Target, integration host factor subunit beta: MRKADLINQISDKTGIPKVDVLVTLETMFKEVKSSLAAGENIYIRGFGSFITKKRAAKIGRNIKKNIAVEIPEHFIPAFKPAKEFMQEIKSSKNIKENSEKGDENEEMA

Starting design, a 64-residue minibinder: LSPRLRRLLRLLERAGRELTRAMQRAFSPEEAGPRADREMEAAMVKWMYLFLTYKTVKEAEAAQ

The predicted pose of the binder on its target:
Amino acid sequence: MRKADLINQISDKTGIPKVDVLVTLETMFKEVKSSLAAGENIYIRGFGSFITKKRAAKIGRNIKKNIAVEIPEHFIPAFKPAKEFMQEIKSSKNIKENSEKGDENEEMA
Amino acid sequence: LSPRLRRLLRLLERAGRELTRAMQRAFSPEEAGPRADREMEAAMVKWMYLFLTYKTVKEAEAAQ
Repeated sequence: MRKADLINQISDKTGIPKVDVLVTLETMFKEVKSSLAAGENIYIRGFGSFITKKRAAKIGRNIKKNIAVEIPEHFIPAFKPAKEFMQEIKSSKNIKENSEKGDENEEMA
Repeated sequence: LSPRLRRLLRLLERAGRELTRAMQRAFSPEEAGPRADREMEAAMVKWMYLFLTYKTVKEAEAAQ
């Protein structure tokens, strides 16, 4: 899967020139990265969410040196597909450890 | 649920997990760097491509 394939698909459907689609996508990728680095979540209705999860400080191991090291509090990024996709995917099995995240935001399709 | 849409949903699920892993590598002190950034971008592109494909097929099948 190449970026050019995505650009072509968008350009063909919208009539937007490929160079403009490319700039838009690259800017979006950079903004997602910078927002997550700042600890800011991004919620996009009907698409999904780029979020961070807080990890508490703990003592870990440096596998190479087999010594204890302090792992400070930090944020771990994740991508969560929109609730409608999650419901379809779960239809074959009900695994329920984080099913509540999407309920607080109502989404119009 | 058509077999085509079901297959696309499975691909989207896998691509979503791959995207989360690539994001975690890009922000990992051990893995961060230009290569991890490129892998994160590639995973985002893959997910977006599958997302658009799913939406297109879903709309086409709903019109029938």

The binder lays two helices across a largely hydrophobic site. The target's helices contribute L6, F29, V32 and F85, its strands contribute F47, F50 and the stretch from P77 to P81, and charged residues such as K3, K13 and K33 also line the surface. All structures and binding effects here are inferred by computation, and none has been observed experimentally.

Each trial makes one replacement in the incumbent, the best design so far.

## Trial 1: M48I

Binder M48, in helix 2, lies against target L6, L25, M28, F29 and F47. The predicted effect of M48I on affinity is beneficial, and the variant becomes the incumbent.

Isoleucine keeps only L6 and F47, while binder E41 no longer sits close to the like-charged target E26. A compact, less flexible hydrophobe may fit better despite touching less, and reduced repulsion may help.

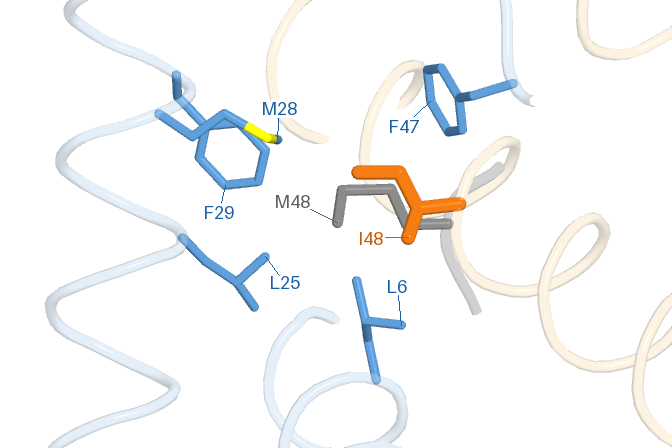
M48I is shown with target L6, L25, M28, F29 and F47, with the old side chain gray, the new one orange and target residues blue. Each close-up shows one of several predicted models, with close polar atoms joined by dashes; the text counts only contacts that most of the models share.

## Trial 2: M44A

One turn earlier, binder M44 packs against target F29, V32 and F50. With M44A, the incumbent is predicted to remain by far the better binder.

Alanine reaches only F29. Binder I48 also picks up F29, but that apparently cannot make up for the hydrophobic space left empty.

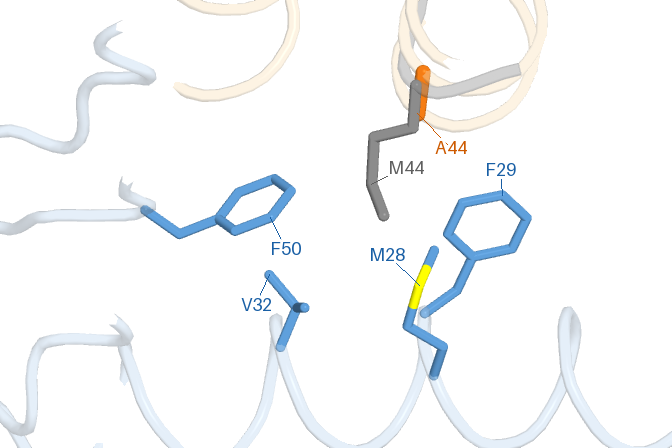
M44A is shown with target M28, F29, V32 and F50.

## Trial 3: R10H

Binder R10, in helix 1, has no lasting contact with the target. On this prediction, R10H makes binding essentially no different, so the incumbent stays.

Histidine finds no partner either, which probably explains the tolerance. Binder Q24 loses touch with target I76 at no evident cost.

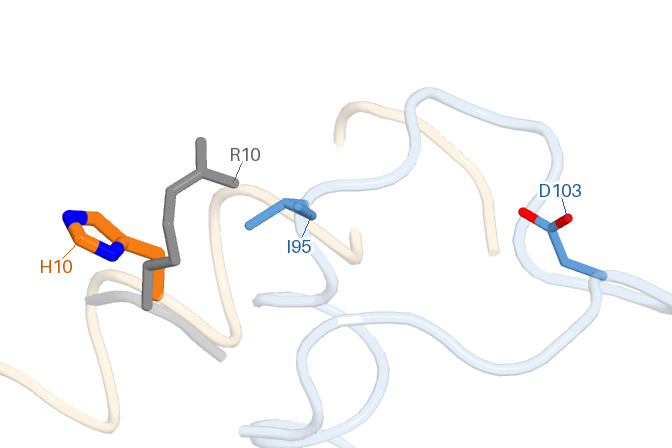
R10H is shown with target I95 and D103.

## Trial 4: E41I

Binder E41, in helix 2, forms a salt bridge with target K3 and rests on F29. Introducing E41I is expected to lower binding sharply, and it is not kept.

Isoleucine retains F29 but cannot pair with lysine. Elsewhere, binder M40 gains target K33, and binder Q24 loses its hydrogen bond to the target's P77 backbone. The missing polar interactions are the likely cost.

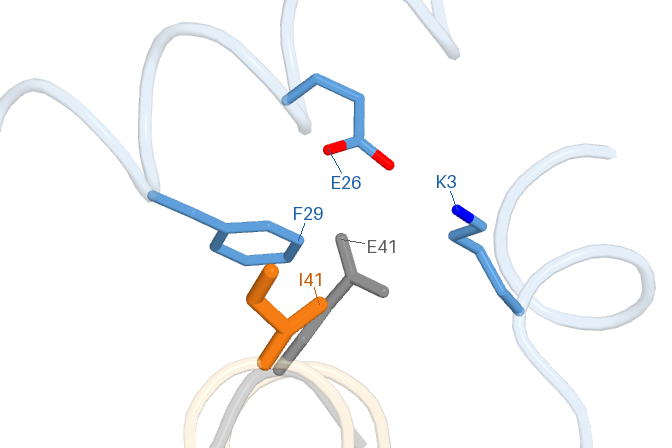
E41I is shown with target K3, E26 and F29.

## Trial 5: L11I

Binder L11, in helix 1, only grazes target E107 and M108. Modelling L11I suggests roughly unchanged binding, and leucine stays.

Isoleucine makes no persistent contact, and binder E41 again lies near target E26. A conservative exchange this peripheral presumably has little to disturb.

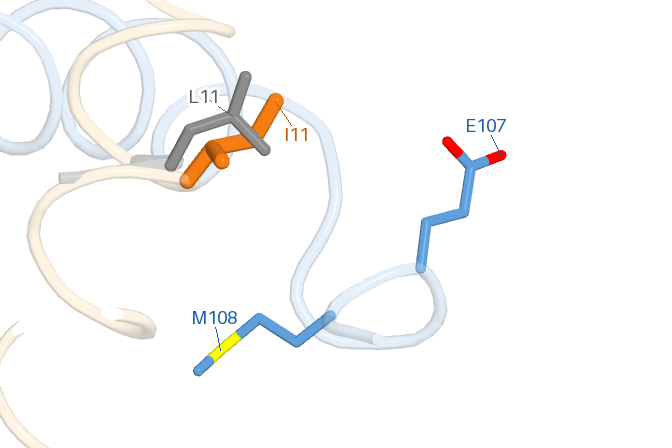
L11I is shown with target E107 and M108.

## Trial 6: T20F

Binder T20, in helix 1, sits on target A78 and hydrogen-bonds to the backbone of F79. After T20F, the binder is predicted to hold the target far more loosely than the incumbent does, so threonine stays.

The variant has no reliably modelled binding mode from which to read contacts. A bulky ring plausibly cannot fit where the helix runs so close to the target's strand.

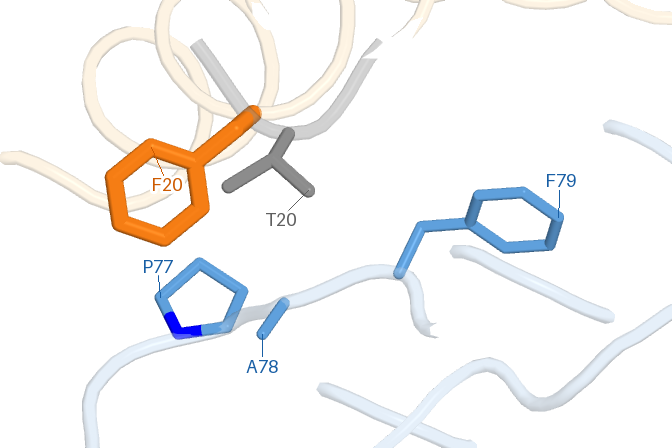
T20F is shown with target P77, A78 and F79.

## Trial 7: Y54I

Binder Y54, in helix 2, packs against target F85 and hydrogen-bonds to E88. No appreciable effect on affinity is expected from Y54I, and the incumbent stands.

Isoleucine gives up the hydrogen bond but touches F85 and I89. Helix 1 also trades partners: binder L1 gains target I89, binder L9 exchanges target E88 for M86 and K90, and binder E13 loses target I89. The gains and losses seem to balance.

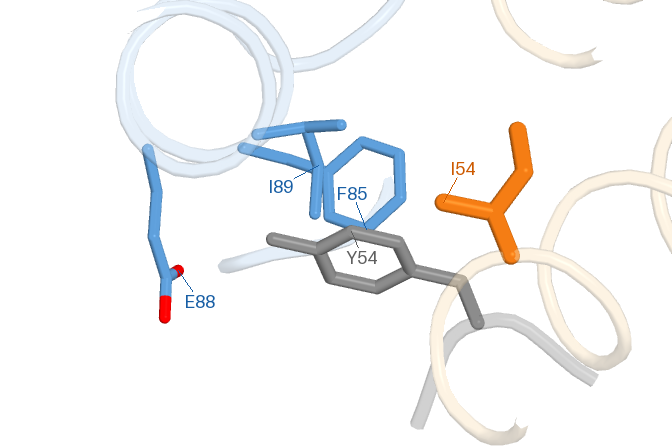
Y54I is shown with target F85, E88 and I89.

## Trial 8: T20E

T20E revisits the binder threonine that contacts target A78 and the F79 backbone. The incumbent is predicted to remain the better binder, and is retained.

Glutamate preserves both interactions, although binder Q24 loses target I76. That same loss was harmless in trial 3, so contacts alone do not explain the result. Both glutamate and phenylalanine are larger than threonine, which suggests limited room here.

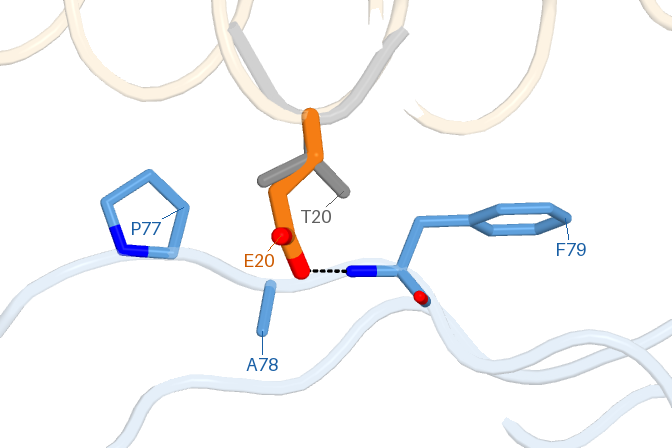
T20E is shown with target P77, A78 and F79.

## Trial 9: K55H

Binder K55, late in helix 2, just brushes target E84. On this prediction, K55H makes binding stronger, and it joins M48I in the incumbent.

Histidine instead brushes target F85. Its ring may suit that aromatic neighbour, but so light a contact does not really account for the gain.

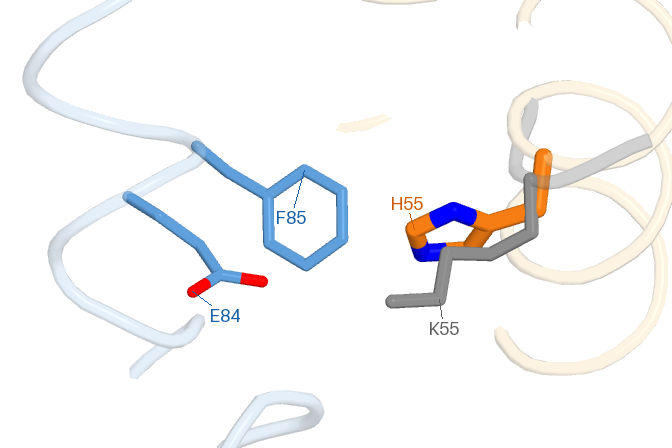
K55H is shown with target E84 and F85.

## Trial 10: G16A

Binder G16, in helix 1, makes only glancing contact with target F79. Introducing G16A is expected to leave binding about where it was, so glycine stays.

The added methyl group packs against target F79 and P81, and binder H55 settles onto target F85. There seems to be room for alanine, but extra contacts need not improve predicted affinity.

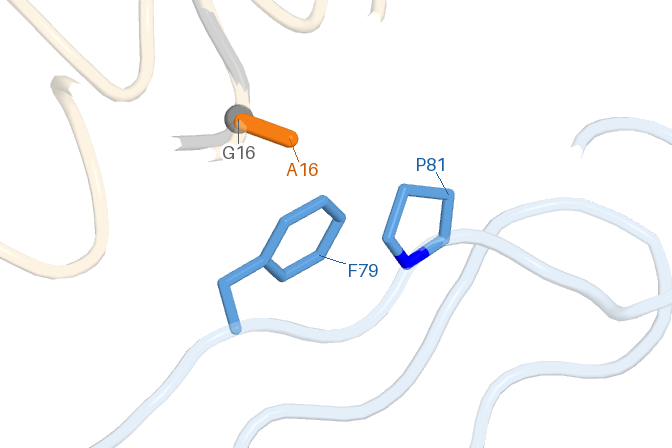
G16A is shown with target F79 and P81.

## Trial 11: R14Y

Binder R14, in helix 1, has no regular partner on the target. Modelling R14Y suggests much the same binding, and the incumbent is unchanged.

Tyrosine is equally unengaged. Swapping a charge for a ring probably matters little because neither joins the interface.

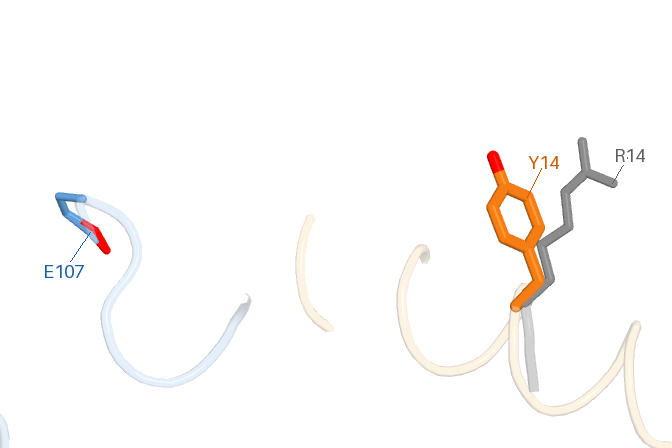
R14Y is shown with target E107.

## Trial 12: T56E

Binder T56, in helix 2, hydrogen-bonds to target K13. After T56E, the binder is predicted to hold on about as tightly as the incumbent, which keeps its place.

Glutamate turns the hydrogen bond into a salt bridge. At the edge of an interface, water competes for charged groups, which may make the two interactions similar in value.

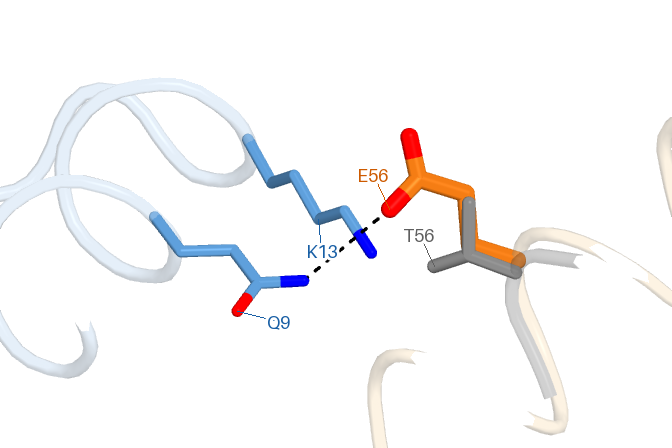
T56E is shown with target Q9 and K13.

## Trial 13: I48K

Binder I48, carried since trial 1, lies against target L6 and F47. The predicted effect of I48K on affinity is strongly detrimental, and isoleucine is retained.

No dependable arrangement of the complex emerges. Methionine and isoleucine both offer nonpolar surface here, whereas lysine would probably bury a charge with nothing to neutralize it.

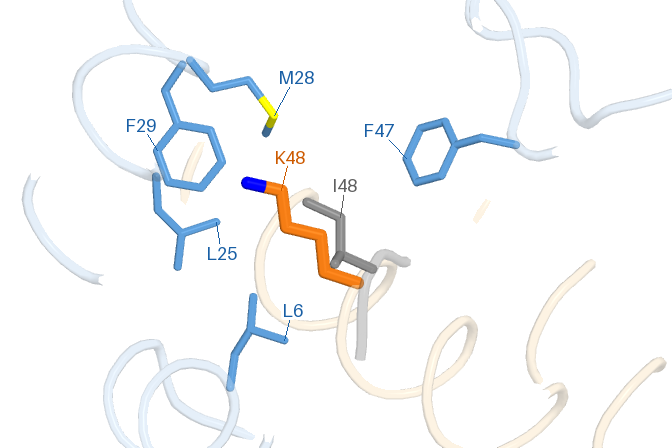
I48K, laid onto the earlier design's pose, is shown with target L6, L25, M28, F29 and F47.

## Trial 14: M40R

Binder M40, in helix 2, has only marginal contact with target V32. Against M40R, the incumbent is predicted to be much the better binder, and it stays.

The variant's placement on the target is uncertain, and methionine's slight contact does not explain the drop. Arginine might be repelled by nearby target K33, or might disturb packing between the binder's own helices.

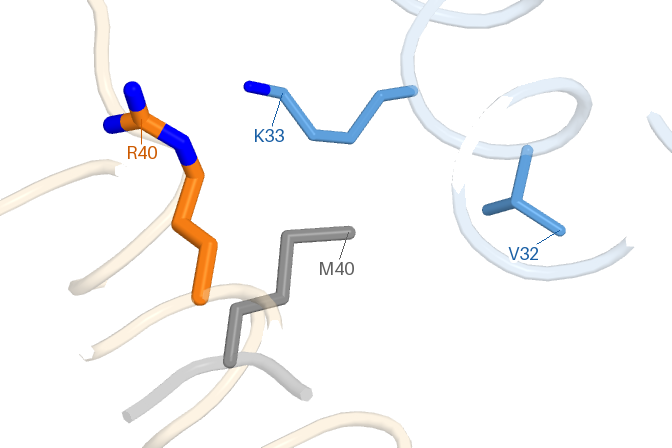
M40R, laid onto the earlier design's pose, is shown with target V32 and K33.

## Trial 15: W47F

Binder W47, in helix 2, packs against target F47, F79, P81 and F85. On this prediction, W47F makes binding stronger, and it is carried forward.

Phenylalanine releases F85 but keeps the other three partners. The smaller ring may sit more comfortably in this aromatic cluster, and it has no polar NH to bury.

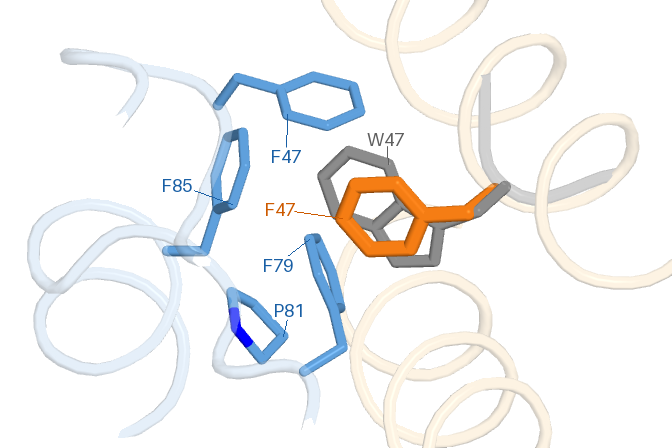
Binder W47F is shown with target F47, F79, P81 and F85.

## Trial 16: A32G

Binder A32 lies in the loop between the helices, without sustained target contact. Introducing A32G is expected to leave binding essentially intact, and alanine stays.

Glycine makes no steady contact either. Any added loop flexibility seems to have little consequence at the interface.

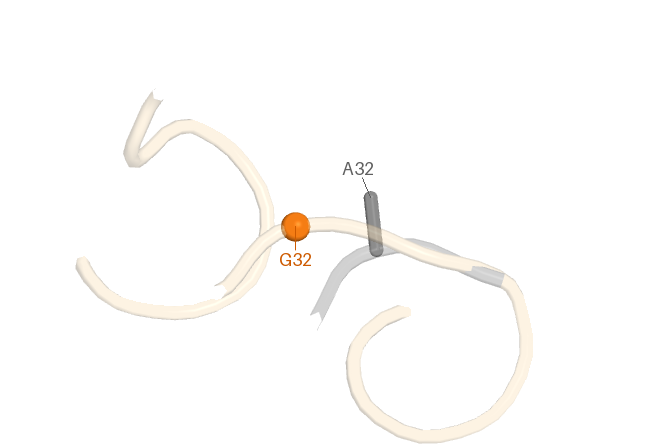
A32G is shown with no target residue close enough to be drawn.

## The final design

The best design overall carries W47F+M48I+K55H. It is predicted to bind far better than the start, with a confidently modelled interface.

Final sequence: LSPRLRRLLRLLERAGRELTRAMQRAFSPEEAGPRADREMEAAMVKFIYLFLTYHTVKEAEAAQ

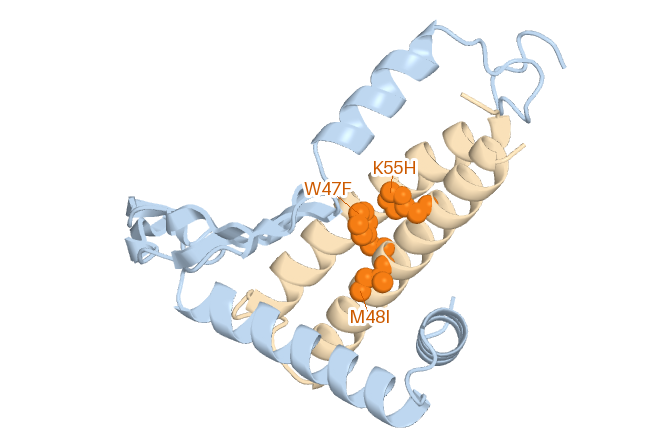
The whole final complex is shown with the target pale blue, the binder pale orange and the side chains that differ from the start as orange spheres.

## What this target wants

The predictions favor a hydrophobic core of well-matched sizes. On the binder, that means a long nonpolar side chain at 44 reaching target F29, V32 and F50, phenylalanine at 47 against target F47, F79 and P81, and isoleucine at 48 against target L6 and F47. Binder M23, F27, V45, Y49, F51 and L52 extend the packing, although no trial tests them.

Around the core, the predictions favor a small threonine at binder position 20 beside the target's F79 backbone, and glutamate at 41 paired with target K3. Histidine is preferred to lysine at 55, for unclear reasons. Binder positions 10, 11, 14, 16, 32, 54 and 56 tolerate the one replacement tried at each, without benefit.

The changes to avoid, on these predictions, are a positive charge at binder position 40 or 48, a larger side chain at 20, truncation at 44, and loss of the acidic group at 41.